The starting design was a 70-residue minibinder that laid its strands and N-terminal loop against the strands of its target, a polyketide cyclase/dehydrase/lipid transport protein from Micrococcales. All structures here were computed, and every effect on binding is a prediction rather than a measurement.

Target sequence: MATSSRIPGGRPDGTFRTSVSRSTSLGMEALMGAWTDFAAANEDVRGLIVGDVGVSGTEHRITWRAKGRDGESVVVISEPKRNGTAALVVQHLGAETPERNDEVRELWRTILGDFAGGL

Starting binder: GNEEWESKPVGELVNASYEEARRKALRIVRRLERKGYDAVASLDPERLPDGNRWTIIIHAAPDFAAALAA

Modelled complex:
Amino acid sequence: MATSSRIPGGRPDGTFRTSVSRSTSLGMEALMGAWTDFAAANEDVRGLIVGDVGVSGTEHRITWRAKGRDGESVVVISEPKRNGTAALVVQHLGAETPERNDEVRELWRTILGDFAGGL
Amino acid sequence: GNEEWESKPVGELVNASYEEARRKALRIVRRLERKGYDAVASLDPERLPDGNRWTIIIHAAPDFAAALAA
């Protein structure tokens, strides 16, 4: 059934995706370093993920990955722009309902506001 | 500087390579940049029974979707 993919954030497998993002003045590598340090110390991030964090990069972007609870996962991307600064993008995948998806979007919006305030 | 952005899906490709999807995403970013927006893109890959789908997500200052429609 394809109807779930027409709900905002819906995916063909019946789960939901949300994304939250912010601009920054940091370069790609500095931004991911700052995010990694913040995330390791932030209790709200720790409450959303389980297990170890993986960080990998290409010349195009650096990606921080973690599993969440109940089959969810989190991807945080430091995505560079042509001007040499990067944006921080969070993708939260695997929410089972649109209500859970909205809840995690608001949590990530708050977390990124806190992160940005410390930069 | 350091601003909250919007993130919205704006398109998709079915059974395209990563590079094809990335190139399409970058064309959208360049269009926004020509209109004065600061933007990046990401791709959400999804496996379908008959192939892959790439959802293109744009991240940019609020109200960018109206700029794309113009």

The binder's first few residues made backbone hydrogen bonds along the target from Ser21 to Ser25, and its Trp5 rested on the target's Ser21, Arg22, Ser23 and Ala87. Binder residues Val40 and His59 covered neighboring surface, including the target's Ala87 and Val89. Around them, the binder's Glu4, Glu33, Asp38, Asp44 and Glu46 formed salt bridges with basic target side chains. Each candidate was made from, and compared with, the best design so far, called the template.

The first candidate, E4L, was a poorer predicted binder than the starting design. Glu4, in the binder's N-terminal loop, had formed a salt bridge with the target's Arg109, whereas leucine leaned against the target's Arg22. A hydrophobic side chain may be a poor match for these polar surroundings, and the edit was dropped.

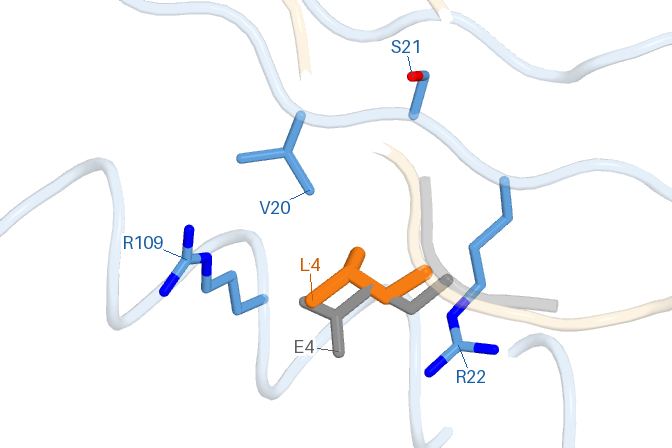
E4L is shown with the old side chain in gray, the new one in orange, and the target's Val20, Ser21, Arg22 and Arg109 in blue. In every panel, a dashed line is a polar contact in that particular model; the text follows the consensus of the predictions, so the two can differ.

With S7N, in the binder's first strand, predicted affinity stayed about level. Serine had touched the target's Ser19 and hydrogen-bonded to its Ser21, while asparagine bonded to the Ser19 backbone. Elsewhere the binder's Leu43 and His59 gained hydrogen bonds, but Gly1 lost one and Trp5 lost some packing. The gains and losses may have canceled out, and the template kept serine.

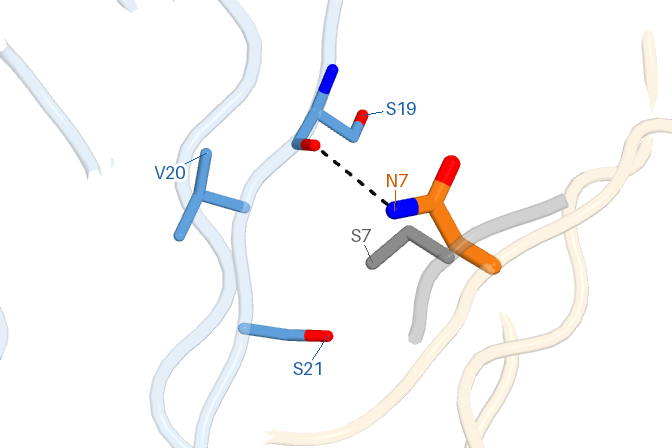
S7N is shown beside the target's Ser19, Val20 and Ser21.

D38E, in the loop before the binder's second strand, was predicted to boost binding. Glutamate preserved aspartate's packing and salt bridge with the target's Lys81 and added a hydrogen bond to its Asn83, probably because the extra methylene gave the same charge a longer reach. The binder's Trp5 also came into contact with Lys81, and its Arg30 no longer sat against the target's like-charged Arg82. This candidate became the template.

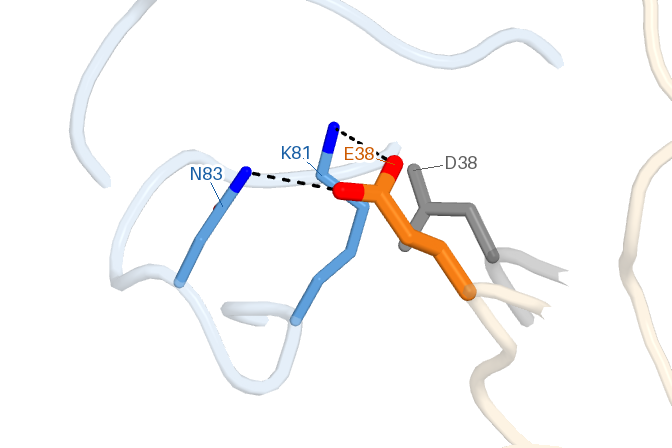
D38E is shown with the target's Lys81 and Asn83.

A candidate combining E46L, R53G and I57L underperformed badly in silico and was discarded. On the binder's second strand, Glu46 had paired with the target's Arg11 and Arg17, and on the third, Arg53 had rested on the target's Pro12. Neither replacement kept a lasting contact, although the new Leu57 did lie against Arg17. Losing the acid was a plausible cause, but the effects of the three edits could not be separated.

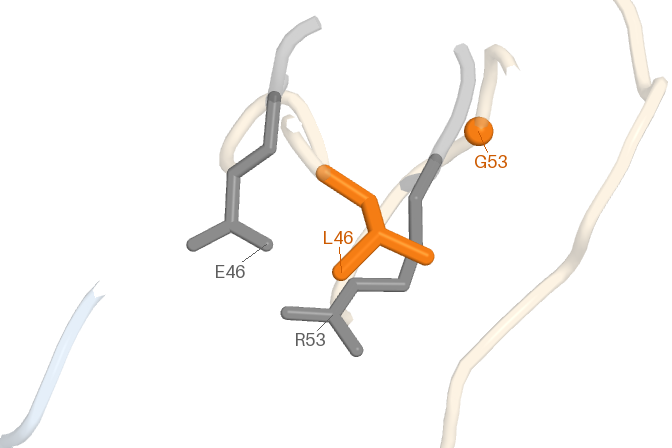
E46L and R53G are shown with the old binder laid onto the new pose and no target residue near enough to draw.

Predicted affinity rose with A61E, in the loop after the binder's third strand. Neither alanine nor glutamate made sustained contact with the target. The binder's Ile57 settled against the target's Arg17, but the contacts offered no direct explanation for the gain. A61E joined D38E in the template.

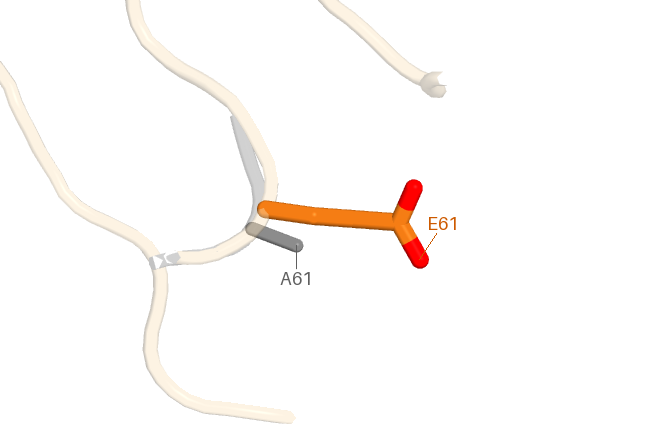
A61E is shown with no target residue close enough to appear.

W5D was predicted to diminish binding sharply, and the template kept Trp5. The tryptophan had spread across the target's Ser21, Arg22, Ser23, Lys81 and Ala87 while its backbone hydrogen-bonded to that of Ser21. With aspartate, the binder could not be placed reliably, so its new contacts were uncertain. A small, charged side chain presumably could not replace the broad surface of the indole ring.

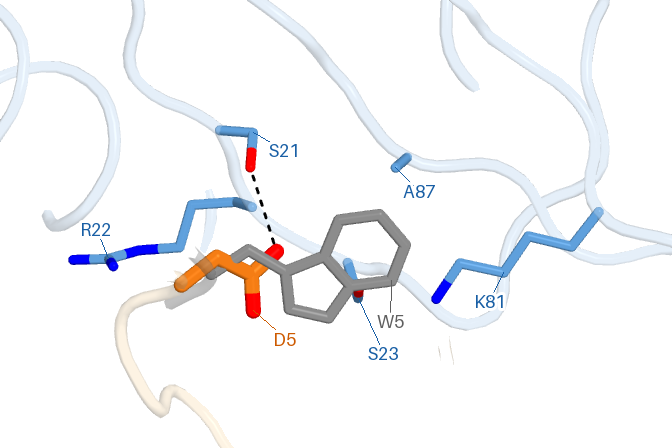
W5D is shown among the target's Ser21, Arg22, Ser23, Lys81 and Ala87.

Together, E6Y, E12Y and E38D made a much poorer predicted binder, and none was kept. In the binder's first strand, position 6 only grazed the target's Ser21 and position 12 had no stable partner, before or after the change. Returning to Asp38 removed the hydrogen bond to the target's Asn83. Undoing that earlier gain probably contributed, though the tyrosines may have carried costs of their own.

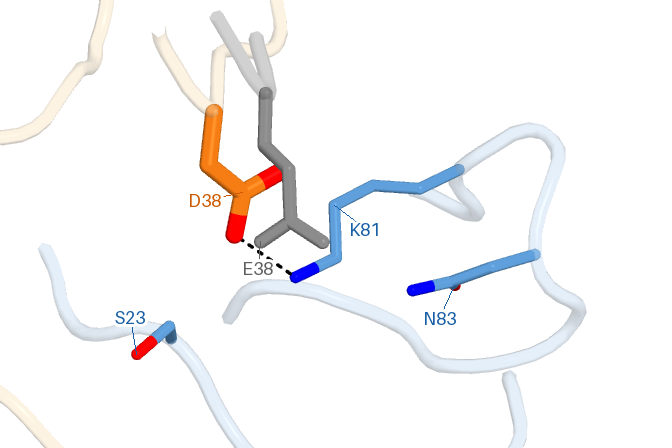
E38D is shown near the target's Ser23, Lys81 and Asn83.

For the candidate carrying E3D, E38D and L43F, predicted affinity fell steeply. The binder's Glu3 had used its backbone to hydrogen-bond with the target's Ser23, but Asp3 only skimmed that stretch. Asp38 again lacked the bond to the target's Asn83, and Phe43, like the leucine before it, hardly met the target. A loosened N-terminal loop and the shorter acid at position 38 could both have mattered, and the template stood.

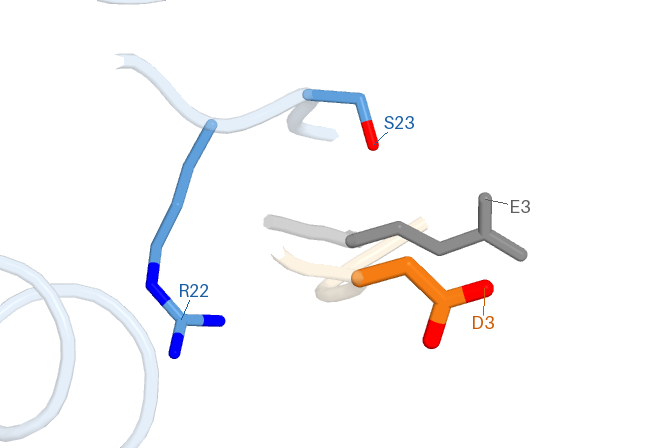
E3D is shown next to the target's Arg22 and Ser23.

H59A, on the binder's third strand, underperformed the template by a wide margin in silico and was set aside. Histidine had fitted against the target's Ser21 and Val89, which alanine's methyl group scarcely reached. The binder's Gly1 and Asn2 also lost hydrogen bonds. This position seemed to need enough bulk to fill the space between the two proteins.

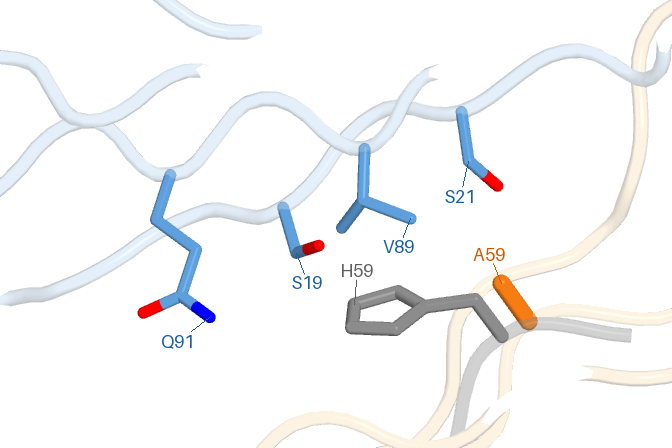
H59A is shown opposite the target's Ser19, Ser21, Val89 and Gln91.

The combination of G11Q, P45H and R47P gave a better predicted binder. Binder position 11 had no lasting target contact with either residue. On the second strand, Pro45's backbone hydrogen bond to the target's Arg11 gave way to a glancing touch from histidine, and the new Pro47 just brushed the target's Pro12. These contacts did not explain the gain. Proline may have stiffened the backbone beside the binder's Glu46, but no single edit could be credited, and all three entered the template.

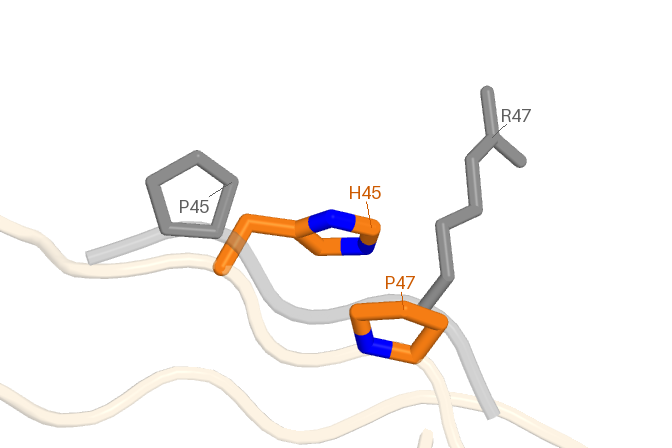
P45H and R47P are shown without target residues, as none lies close enough to draw.

E46K sent predicted affinity far below that of the new template. Glutamate had formed salt bridges with the target's Arg11 and Arg17, whereas lysine turned to the target's Asp13 and stayed in touch with its Pro12. The new salt bridge apparently could not make up for abandoning the arginines and placing a positive charge near them. Glu46 stayed.

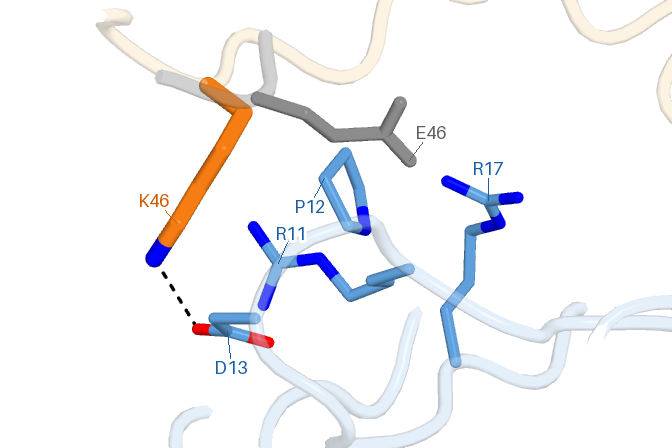
E46K is shown with the target's Arg11, Pro12, Asp13 and Arg17.

D44P, on the same binder strand, was predicted to diminish binding greatly and was not retained. Proline still lay against the target's Arg17, but aspartate's salt bridges to Arg11 and Arg17 were gone, and the binder's Glu46 came off the target's Pro12. The missing charge was a likely cause, although proline, which lacks a backbone amide hydrogen, may also have disturbed the strand.

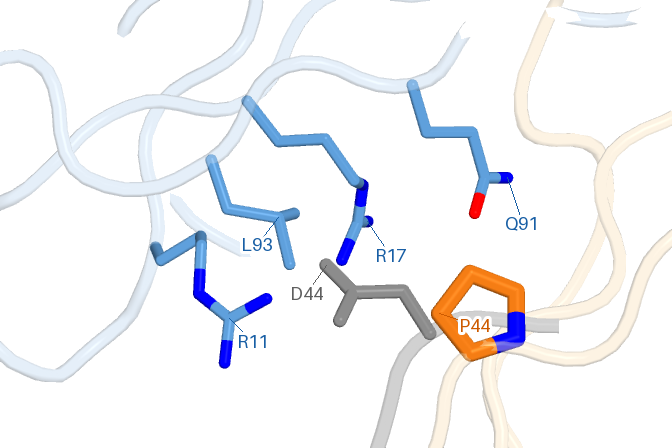
D44P is shown alongside the target's Arg11, Arg17, Gln91 and Leu93.

The E38P candidate underperformed in silico, so Glu38 remained. Proline made only faint contact with the target's Lys81, giving up both the salt bridge there and the hydrogen bond to the target's Asn83. Taken with the aspartate results, this suggested that the position benefited from both negative charge and reach.

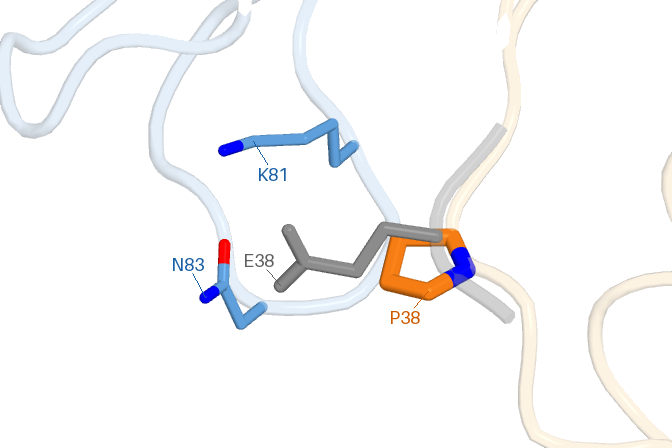
E38P is shown beside the target's Lys81 and Asn83.

E4Q left predicted binding essentially unchanged, and the template kept Glu4. Glutamine lost the salt bridge to the target's Arg109 and only lightly touched that residue and the target's Ser21 and Arg22. The bridge therefore looked dispensable. The earlier setback with leucine probably owed more to its hydrophobicity or branched shape than to the missing charge.

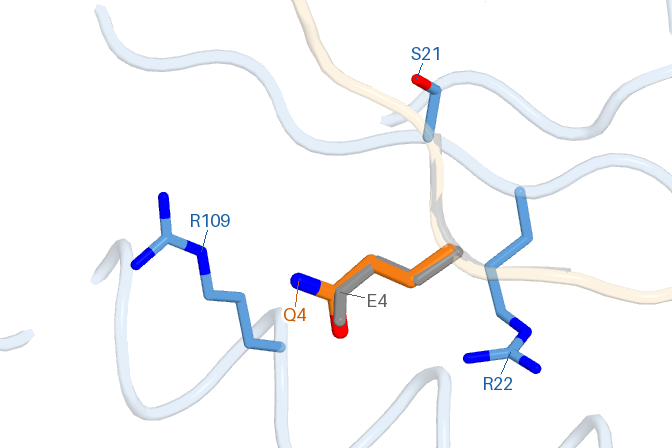
E4Q is shown near the target's Ser21, Arg22 and Arg109.

N2K performed about as well as the template in silico and was not adopted. Like asparagine, lysine hydrogen-bonded through its backbone to the target's Arg22. It also lay along the target's Ala116 and Leu119 and bonded to the Ala116 backbone. Those additions may have been offset elsewhere, since the binder's Trp5 lost its packing against the target's Arg22 and the binder's Arg53 drew near the target's like-charged Arg17.

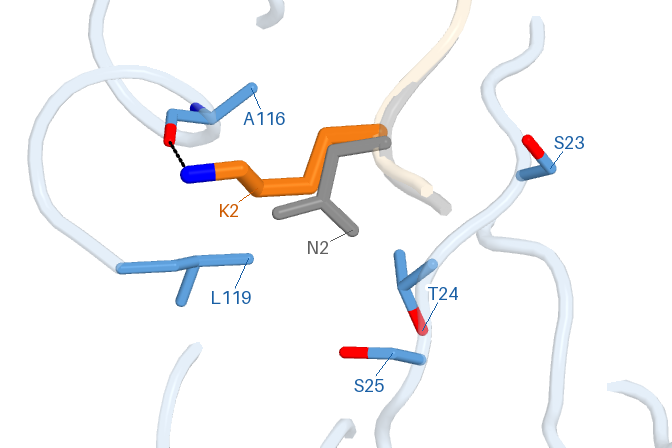
N2K is shown with the target's Ser23, Thr24, Ser25, Ala116 and Leu119.

Making E3V, Y18F and E33Q at once produced a far poorer predicted binder, which was discarded. The edited sites changed little: Val3 kept the backbone bonding to the target's Ser23, and in the binder's first helix Gln33 still rested on the target's Arg82, while Phe18 lost only a marginal contact with the target's Arg61. However, the binder's Glu38 lost its salt bridge and hydrogen bond to the target's Lys81 and Asn83. That indirect loss may have contributed, but it could not be traced to one edit.

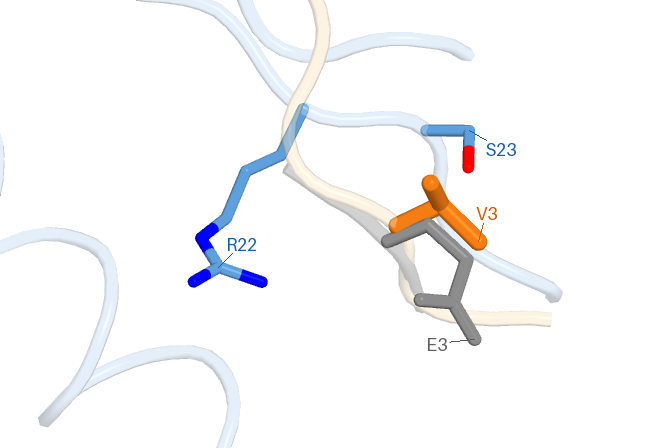
E3V is shown against the target's Arg22 and Ser23.

With E12Q, predicted affinity fell a long way, and the template held. By this stage, Glu12 in the binder's first strand had acquired a salt bridge with the target's Arg6. Glutamine, similar in size but neutral, found no steady partner. The binder also shifted on the target, and its Glu38 and Ser42 lost their hydrogen bonds to the target's Asn83 and Gln91. The charge may thus have helped hold the overall pose.

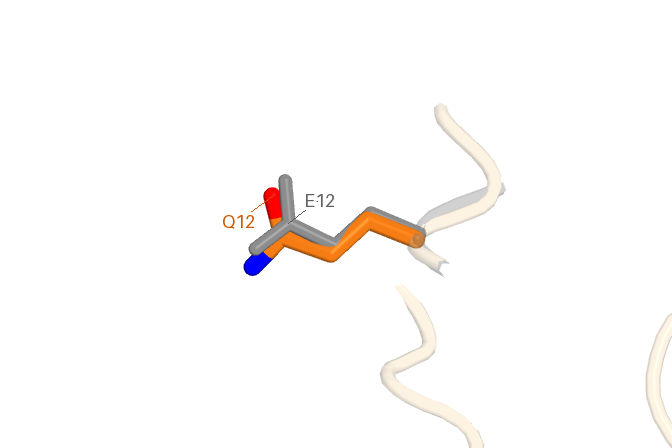
E12Q is shown with the old binder overlaid on the new pose and no target residue within drawing distance.

The best design overall carried G11Q, D38E, P45H, R47P and A61E. It was a far better predicted binder than the starting design, and its interface was modeled with confidence.

Final binder: GNEEWESKPVQELVNASYEEARRKALRIVRRLERKGYEAVASLDHEPLPDGNRWTIIIHAEPDFAAALAA

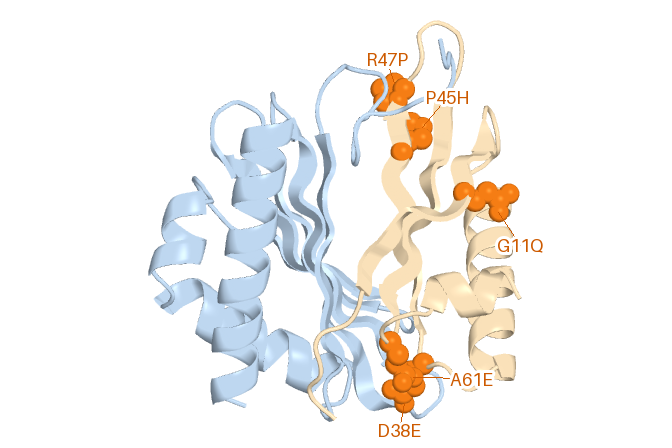
The whole final complex is shown with the target in pale blue, the binder in pale orange, and side chains that differ from the start as orange spheres.

Against this target, the predictions favor a binder that covers the exposed strands with substantial side chains: a broad aromatic such as Trp5 over the target's Ser21 to Ser23, Lys81 and Ala87, and something with the bulk of His59 against its Ser21 and Val89. The favored pose also keeps the binder's N-terminal backbone hydrogen-bonded along the target. The binder's Val40, Ser42 and Thr55 add further contacts, though no edit tested them.

Around that center, the predictions favor acids facing the target's basic residues. The binder's Asp44 and Glu46 meet the target's Arg11 and Arg17, Glu12 meets the target's Arg6, and Glu38 is long enough to engage both the target's Lys81 and Asn83. They also favor the binder's Glu61 and, as a group, Gln11, His45 and Pro47, for reasons the contacts leave open. Binder positions 2, 4 and 7 tolerate the polar replacements tried, with no clear predicted gain. The modeled outcomes argue against shrinking positions 5 or 59, putting leucine at 4 or proline at 38 or 44, neutralizing position 12, or reversing the charge at 46.